# Nanobody variants against a YgdI/YgdR-like SH3-like protein

The surface this nanobody covers is mostly β-strand, with exposed hydrophobic side chains bordered by charged and polar residues. It belongs to a lipoprotein YgdI/YgdR-like SH3-like domain-containing protein from Verrucomicrobiales. All structures and binding effects here are computed estimates awaiting experimental confirmation.

Target sequence: MPLIKPFLSVILTATLLASCQSAGGSYKITLKDGRQYMCKGRPEYQSKTGYYRYRTFQDRDSLLRADEVLMIEEQDT

Starting nanobody: EVQLVESGGGVVQPGGSLRLSCAASGFTIGDYNMYWYRQAAGIERELIASIRSDGAAYYVDSVKGRFTISRDNSENTMYLQMNSLRAEDTGLYYCAKLRGPGSRYPFTTRSSLYWGQGTLVTVSS

Modelled complex:
């Protein structure tokens, strides 16, 4: 039973949602290992895949496994 | 009704230790993800540690190795043991409870938390 965890190779380009004008503040994502990221707008949980989709401050969409995420917080500005 | 009451804050020298308590009522503390936050003057409240309903504990890098979160289900109380305290640890410390059940990421957001009133920790150099 050598179930070697496959590398996560599913980095899909974000589907361009109909909401091209997402009105988001900044959000802070805290991972279980203690790392933190800032992102634009609210990360979207994809329940079918178990990933968050979020937008970086370089205006790239990215994916993050939800089971690595500890907390997502809206930042006051 | 859900209530969270923090205690154990005080004034301590750098390098010292404090143990904070969060007494819970209106729910069983072991059934929910619980969190410690802190707020320094002029800064937004920040997450520092969590303990999940399954007992797993997580820490942000700035406190890892120095702070230990735990709970005692028989006393319905969560604790934060803080060692090797530094001036930057000064602030108001809050416990928080996840509004919904249990361990399921990733619907946990700041708006889904109940908060205590806070206990003040001052690390005086």
């Amino acid at each position: 039973m050598p179930l070697i965890k496959p590398f996560l190779s599913v980095i899909l380009t974000a589907t361009l949602l109909a909401s091209c004008q997402s009105a988001g503040g900044s959000y802070k994502i805290t991972l279980k290992d203690g790392r933190q990221y800032m992102c634009k707008g609210r990360p979207e949980y994809q329940s079918k895949t178990g990933y968050y989709r979020y937008r970086t401050f370089q205006d790239r969409d990215s994916l993050l496994r939800a089971d690595e995420v500890l907390m997502i917080e809206e930042q006051d500005t | 009704e859900v209530q969270l009451v923090e205690s154990g804050g005080g004034v301590v020298q750098p390098g010292g230790s404090l143990r904070l308590s969060c007494a819970a009522s209106g729910f069983t503390i072991g059934d929910y993800n619980m969190y410690w936050y802190r707020q320094a003057a002029g800064i937004e409240r920040e997450l520092i540690a969590s303990i999940r309903s399954d007992g797993a504990a997580y820490y942000v890098d700035s406190v890892k190795g120095r702070f230990t979160i735990s709970r005692d289900n028989s006393e319905n109380t969560m604790y934060l043991q803080m060692n090797s305290l530094r001036a930057e640890d000064t602030g108001l410390y809050y416990c928080a409870k996840l509004r919904g059940p249990g361990s399921r990421y990733p619907f946990t957001t700041r708006s889904s938390l109940y908060w205590g009133q806070g206990t003040l920790v001052t690390v005086s150099s």

Numbering runs sequentially along each chain, with no antibody scheme. Each candidate is built from and compared with the current lead, initially the starting nanobody.

## Aspartate in place of Ser50

Binder Ser50, in CDR2, grazes target Leu70. The change to aspartate seems to hurt predicted binding. No reliable pose emerges, perhaps because a charge is costly beside a hydrophobic side chain.

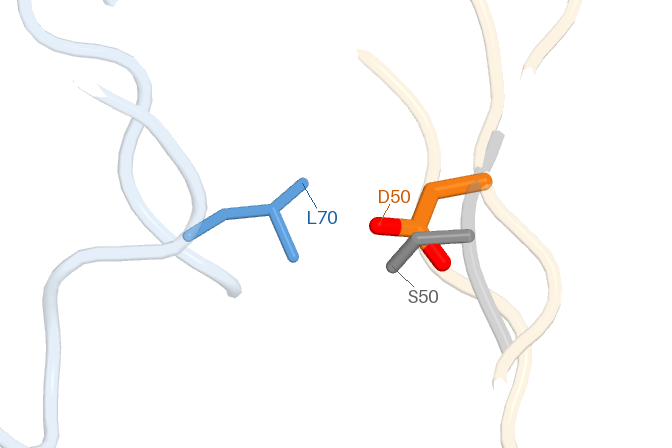
Aspartate (new, orange) in place of Ser50 (old, gray), with target Leu70 (blue). In every panel, a dashed line is a polar contact in that particular model; the description keeps to bonds found in a majority of the models.

## Isoleucine in place of Tyr35

Binder Tyr35, in CDR1, rests against target Met71. It would seem that isoleucine leaves predicted affinity lower. The complex is uncertain, but a shorter, β-branched residue may not reach the methionine.

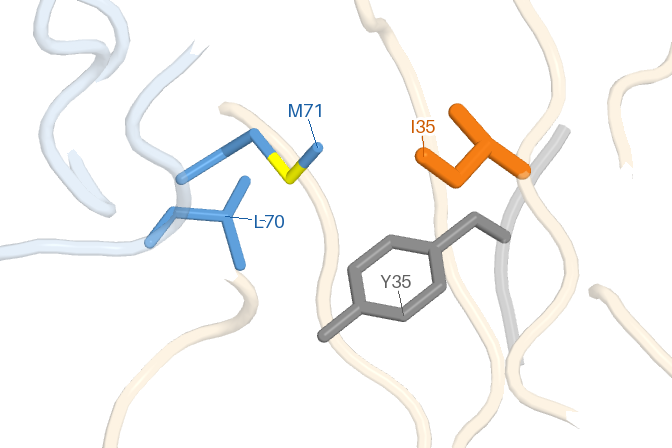
Isoleucine in place of Tyr35, with target Leu70 and Met71.

## Valine in place of Pro106

Binder Pro106, in CDR3, brushes target Tyr52, Ala66 and Ile72. The computed consequence of valine for complex formation is a loss. There is no dependable pose to explain why.

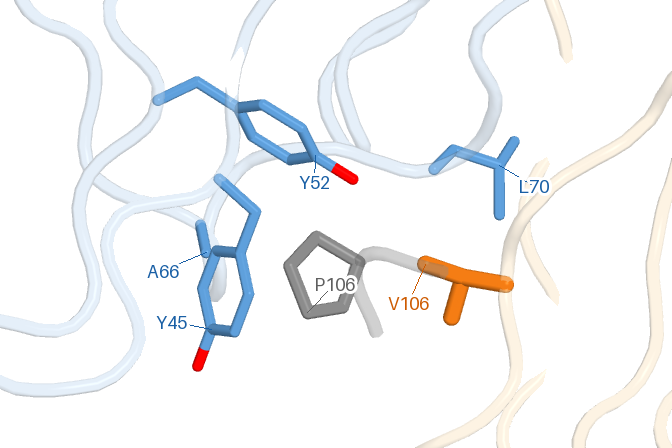
Valine in place of Pro106, overlaid on the earlier pose, with target Tyr45, Tyr52, Ala66 and Leu70.

## Glutamine in place of Tyr58

Binder Tyr58, in CDR2, lies against target Lys32 and Leu70. What glutamine produces is weaker predicted binding. The binder cannot be placed reliably, and the ring probably covers those side chains better than an amide can.

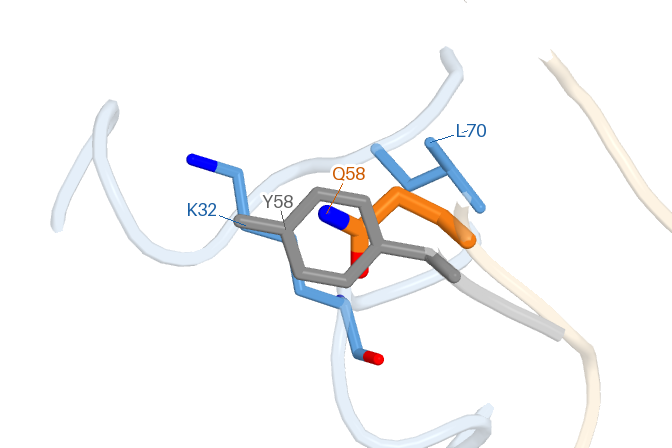
Glutamine in place of Tyr58, with target Lys32 and Leu70.

## Methionine in place of Tyr35 and Pro106, tryptophan in place of Tyr105

Binder Tyr35 meets target Met71, while binder Tyr105 and Pro106 skim the area around target Ala66. Together the mutations seem to do little to predicted binding, and they are not kept.

Binder Met35 retains the contact with target Met71, and Trp105 grazes target Leu70. Met106 meets target Val69 and forms a backbone hydrogen bond with target Ile72. Gains and losses may cancel.

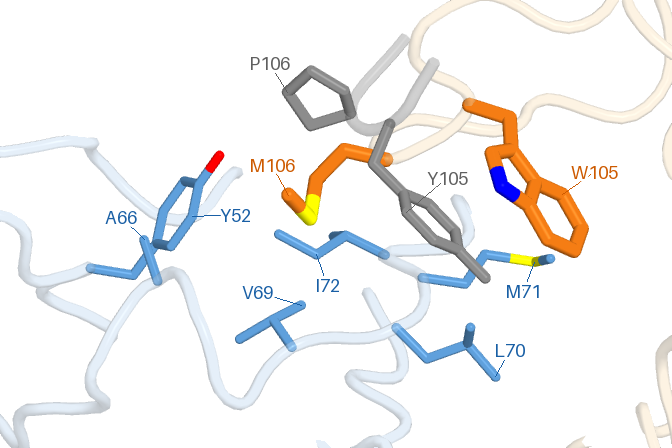
Methionine in place of Pro106 and tryptophan in place of Tyr105, the old binder overlaid on the new pose, with target Ala66, Val69, Leu70 and Ile72.

## Alanine in place of Tyr35 and Phe107, isoleucine in place of Tyr58

The two tyrosines cover target Met71, Lys32 and Leu70, and binder Phe107 just reaches target Tyr52. This combination appears to leave computed affinity lower. No credible pose remains, plausibly because three rings disappear at once.

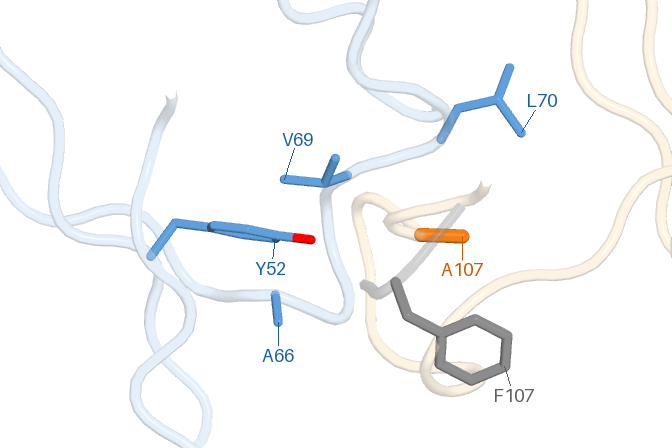
Alanine in place of Phe107, overlaid on the earlier pose, with target Tyr52, Ala66, Val69 and Leu70.

## Phenylalanine in place of Thr108

Binder Thr108, in CDR3, sits against target Met71. For complex formation, phenylalanine means a predicted loss. Its placement is unresolved, though the ring may be too bulky here.

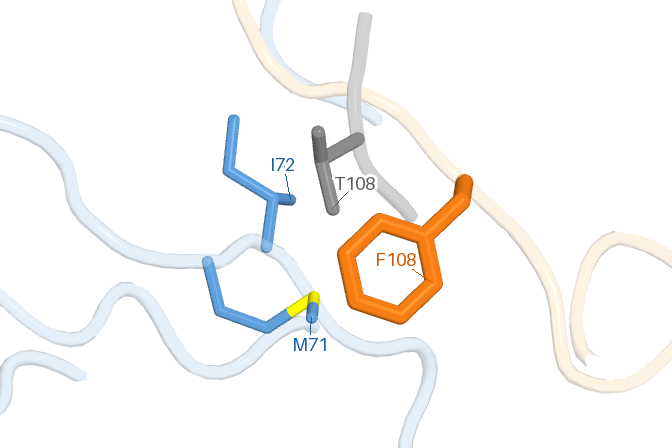
Phenylalanine in place of Thr108, overlaid on the earlier pose, with target Met71 and Ile72.

## Phenylalanine in place of Pro106

This mutation puts an aromatic ring where proline lightly touches target Tyr52, Ala66 and Ile72. What it produces is weaker modelled binding. Without a trustworthy pose, crowding is only a guess.

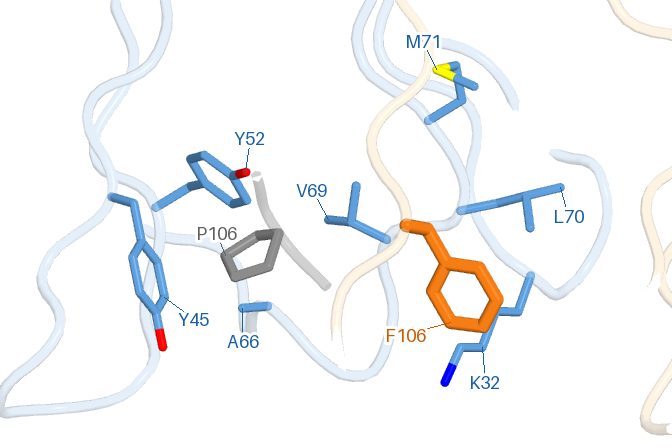
Phenylalanine in place of Pro106, overlaid on the earlier pose, with target Tyr52, Ala66, Val69 and Leu70.

## Valine in place of Tyr35

Valine replaces the ring lying on target Met71. The change seems to hurt predicted binding. The pose is unsettled, as with isoleucine. Since methionine keeps the contact, reach may matter more than aromaticity.

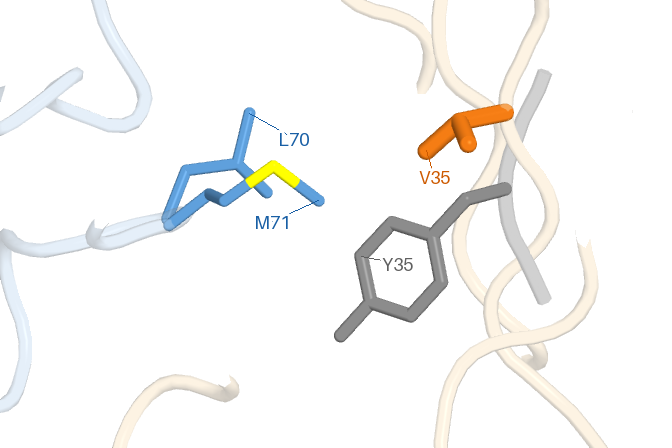
Valine in place of Tyr35, with target Leu70 and Met71.

## Glycine in place of Phe107

Binder Phe107 makes only glancing contact with target Tyr52. It would seem that glycine lowers expected affinity. No convincing complex forms, possibly because glycine both removes hydrophobic surface and loosens CDR3.

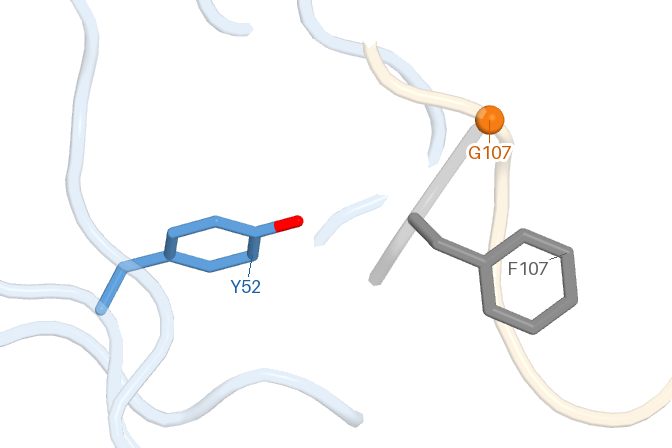
Glycine in place of Phe107, overlaid on the earlier pose, with target Tyr52.

## Leucine in place of Arg52, serine in place of Ala56, isoleucine in place of Pro106

Binder Arg52 holds its positive charge near target Lys32, while binder Ala56 has no steady contact and Pro106 only light ones. The predicted consequence for complex formation is a large gain. This candidate becomes the current lead, carrying all three mutations forward.

Leu52 nestles against target Leu70, and Ser56 has no steady partner. Ile106 packs against target Met71 and Ile72 and forms a backbone hydrogen bond with the latter. Binder Phe107 also settles onto target Tyr52. Relief of charge repulsion and better strand pairing are both plausible, since proline lacks a backbone NH, but no mutation is tested alone here.

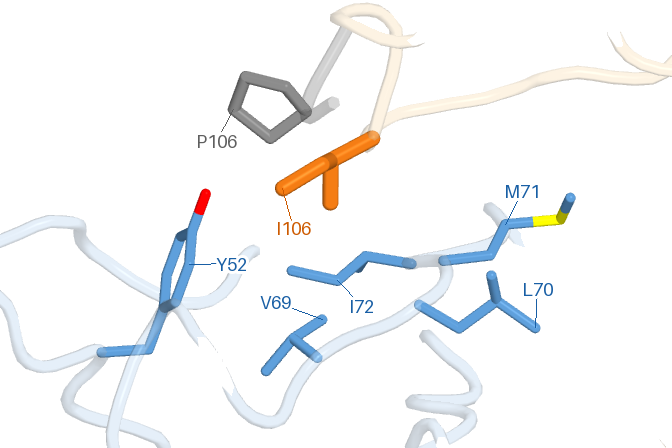
Isoleucine in place of Pro106, the old binder overlaid on the new pose, with target Tyr52, Met71 and Ile72.

## Glutamine in place of Ile106

Binder Ile106 engages target Met71 and Ile72. What glutamine produces is weaker predicted binding. It only brushes target Met71 and loses the backbone bond, although binder Glu44 gains a hydrogen bond to target Gln75. A backbone NH alone thus seems insufficient. Given the valine and phenylalanine results, hydrophobic size and shape probably matter too.

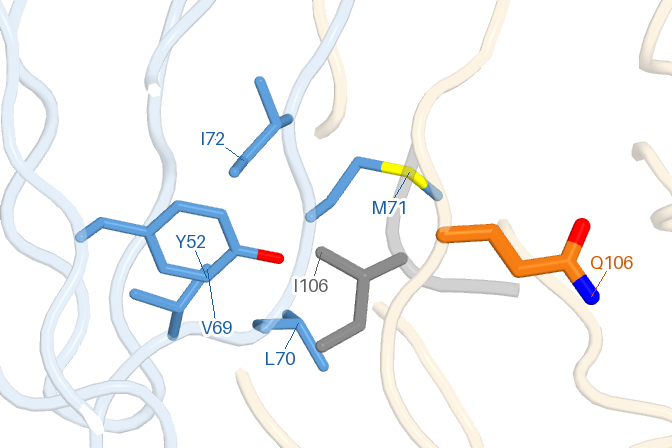
Glutamine in place of Ile106, with target Tyr52, Met71 and Ile72.

## Methionine in place of Ser50, glutamine in place of Tyr58, asparagine in place of Thr108

Binder Ser50 grazes target Leu70, and Tyr58 covers target Lys32 and Leu70. In the current lead, Thr108 touches target Met71 and pairs with the backbone of target Ile72 and Glu74. The mutations seem to hurt predicted binding badly. No reliable pose survives, and the loss cannot be divided among them.

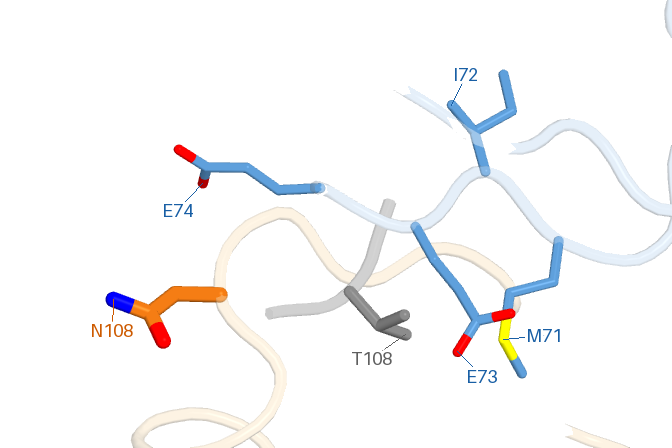
Asparagine in place of Thr108, overlaid on the earlier pose, with target Met71 through Glu74.

## Glutamine in place of Tyr58, on the current lead

This time only the ring over target Lys32 and Leu70 changes. It would seem that glutamine leaves predicted affinity far lower. Gln58 still touches both, but binder Leu47 and Ile106 lose their packing with target Met71, as does binder Asp61 with target Gly34. The ring may help seat the wider interface.

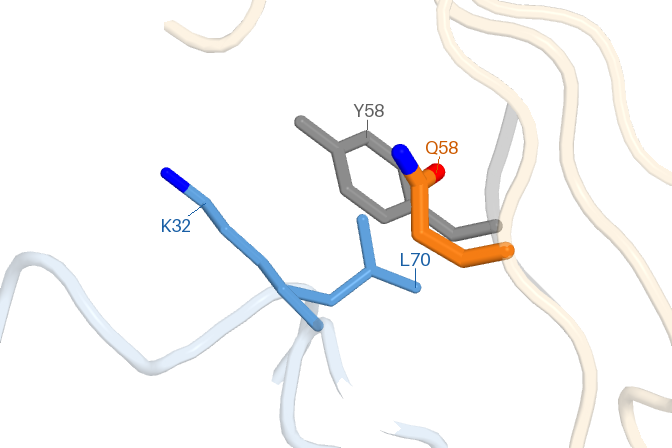
Glutamine in place of Tyr58, with target Lys32 and Leu70.

## Alanine in place of Phe107

Binder Phe107 now lies against target Arg42, Tyr52 and Ile72. Alanine brings a computed loss in complex formation. It scarcely reaches target Ile72, and binder Ile106 stops packing there. Binder Ser50 takes over from Leu52 against target Leu70. A methyl group is probably too small for the site.

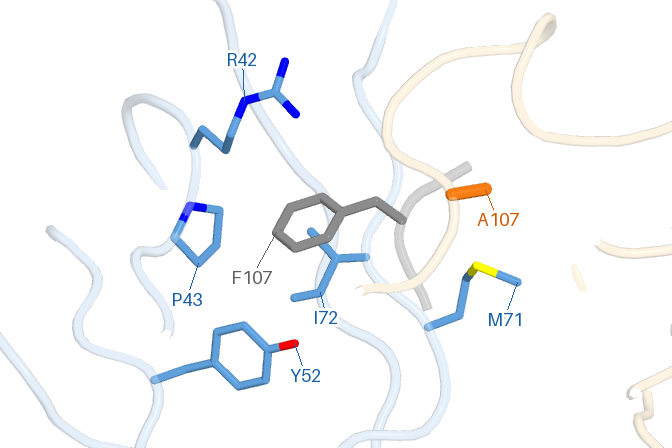
Alanine in place of Phe107, with target Arg42, Tyr52 and Ile72.

## Leucine in place of Asn33, proline in place of Ile106, isoleucine in place of Thr108

Binder Asn33, in CDR1, has no steady contact, whereas Ile106 and Thr108 both touch target Met71 and hydrogen-bond to its strand. What the trio produces is much weaker predicted binding.

Leu33 stays unengaged, and Ile108 keeps its backbone bonds while touching target Met71 and Glu73. Pro106 loses its bond, and binder Leu52 leaves target Leu70. Proline is a likely contributor, though it is not isolated.

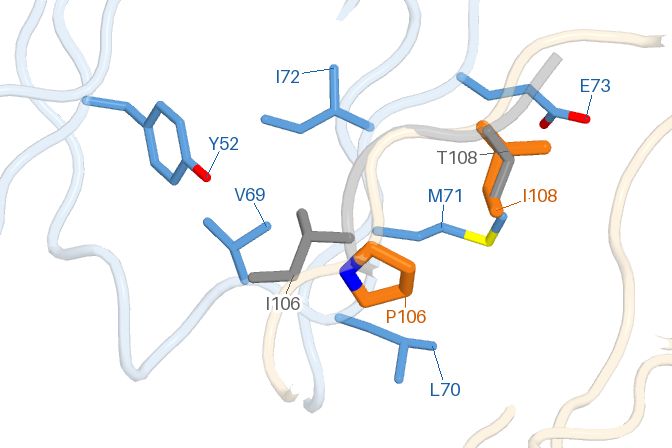
Isoleucine in place of Thr108 and proline in place of Ile106, with target Met71, Ile72 and Glu73.

## Aspartate in place of Tyr58, tyrosine in place of Ile106, arginine in place of Phe107

The outgoing residues cover target Lys32, Arg42, Tyr52 and Leu70 through Ile72. Replacing them seems to hurt modelled binding severely. No dependable pose results, possibly because two charges and a larger ring disrupt hydrophobic packing.

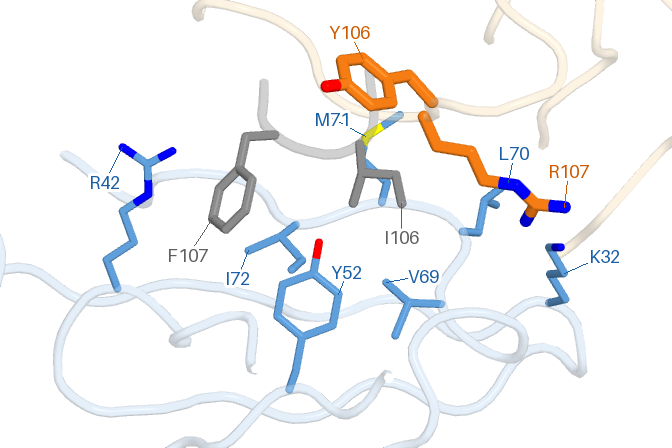
Arginine in place of Phe107 and tyrosine in place of Ile106, overlaid on the earlier pose, with target Arg42, Tyr52, Met71 and Ile72.

## Tryptophan in place of Phe107

Tryptophan enlarges the ring that meets target Arg42, Tyr52 and Ile72. It appears to leave predicted affinity lower. Trp107 rests on target Met71 instead, and binder Leu52 loses target Leu70, suggesting that the larger ring does not fit the same site.

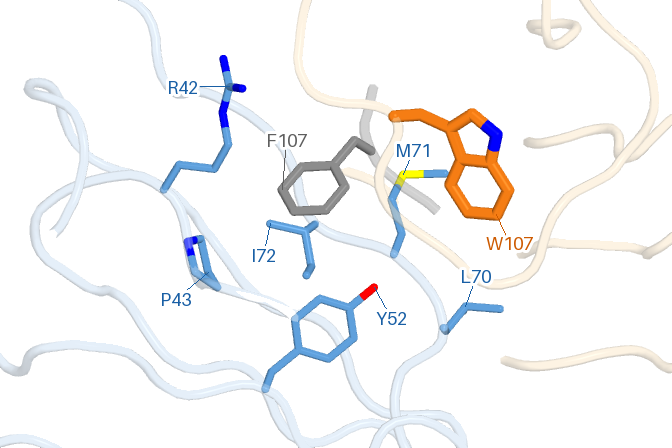
Tryptophan in place of Phe107, with target Arg42, Tyr52, Met71 and Ile72.

## Tyrosine in place of Leu113

Binder Leu113, in CDR3, has no lasting contact with the target. The predicted consequence of tyrosine for complex formation is a gain, and this candidate becomes the current lead. Tyr113 only grazes target Met71, so the contacts do not explain the improvement.

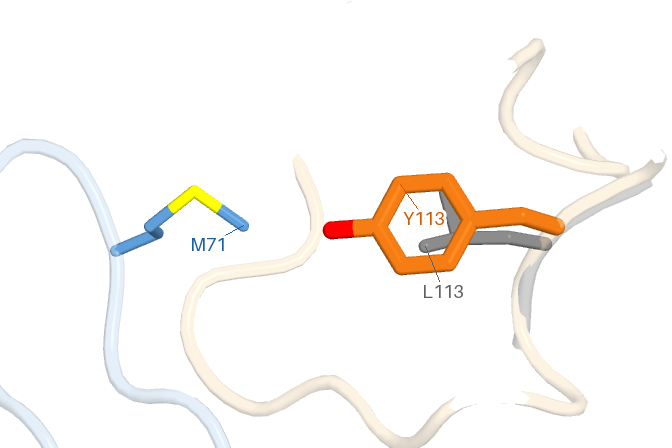
Tyrosine in place of Leu113, with target Met71.

## The resulting design and what the predictions favor

The best design carries Leu52, Ser56, Ile106 and Tyr113. Its predicted binding is far better than that of the start, and its interface is modelled with moderate confidence.

Final nanobody: EVQLVESGGGVVQPGGSLRLSCAASGFTIGDYNMYWYRQAAGIERELIASILSDGSAYYVDSVKGRFTISRDNSENTMYLQMNSLRAEDTGLYYCAKLRGPGSRYIFTTRSSYYWGQGTLVTVSS

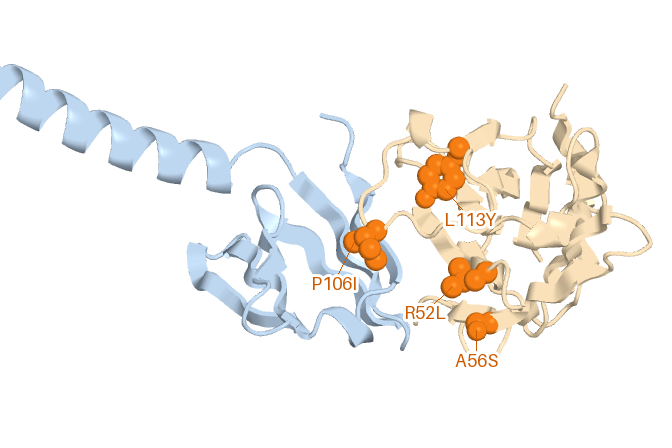
The final complex, with the target pale blue, the binder pale orange and side chains that differ from the start as orange spheres.

The predictions favor a binder that pairs with the target strand from Leu70 to Glu74 and covers its hydrophobic side chains. In CDR3, Ile106 and Thr108 supply the backbone bonds, while Phe107 fits against target Arg42, Tyr52 and Ile72. Binder position 106 seems to suit a medium-sized aliphatic residue, and position 107 prefers phenylalanine to glycine, alanine or tryptophan. Tyrosine is favored at 113 for unclear reasons.

Elsewhere, the models favor a long, largely nonpolar residue at binder position 35 over target Met71, and tyrosine at 58 over target Lys32 and Leu70. Leucine at binder position 52 is supported only in combination. Framework Tyr37, Leu47, Asp61 and Lys64 add contacts, and binder Arg110 forms a salt bridge with target Asp76, though none of these is varied.

On the binder, the predictions argue against aspartate at 50, short branched residues at 35, glutamine at 58 or 106, valine or phenylalanine at 106, and phenylalanine at 108. More tentatively, they disfavor proline at 106 and a positive charge beside target Lys32.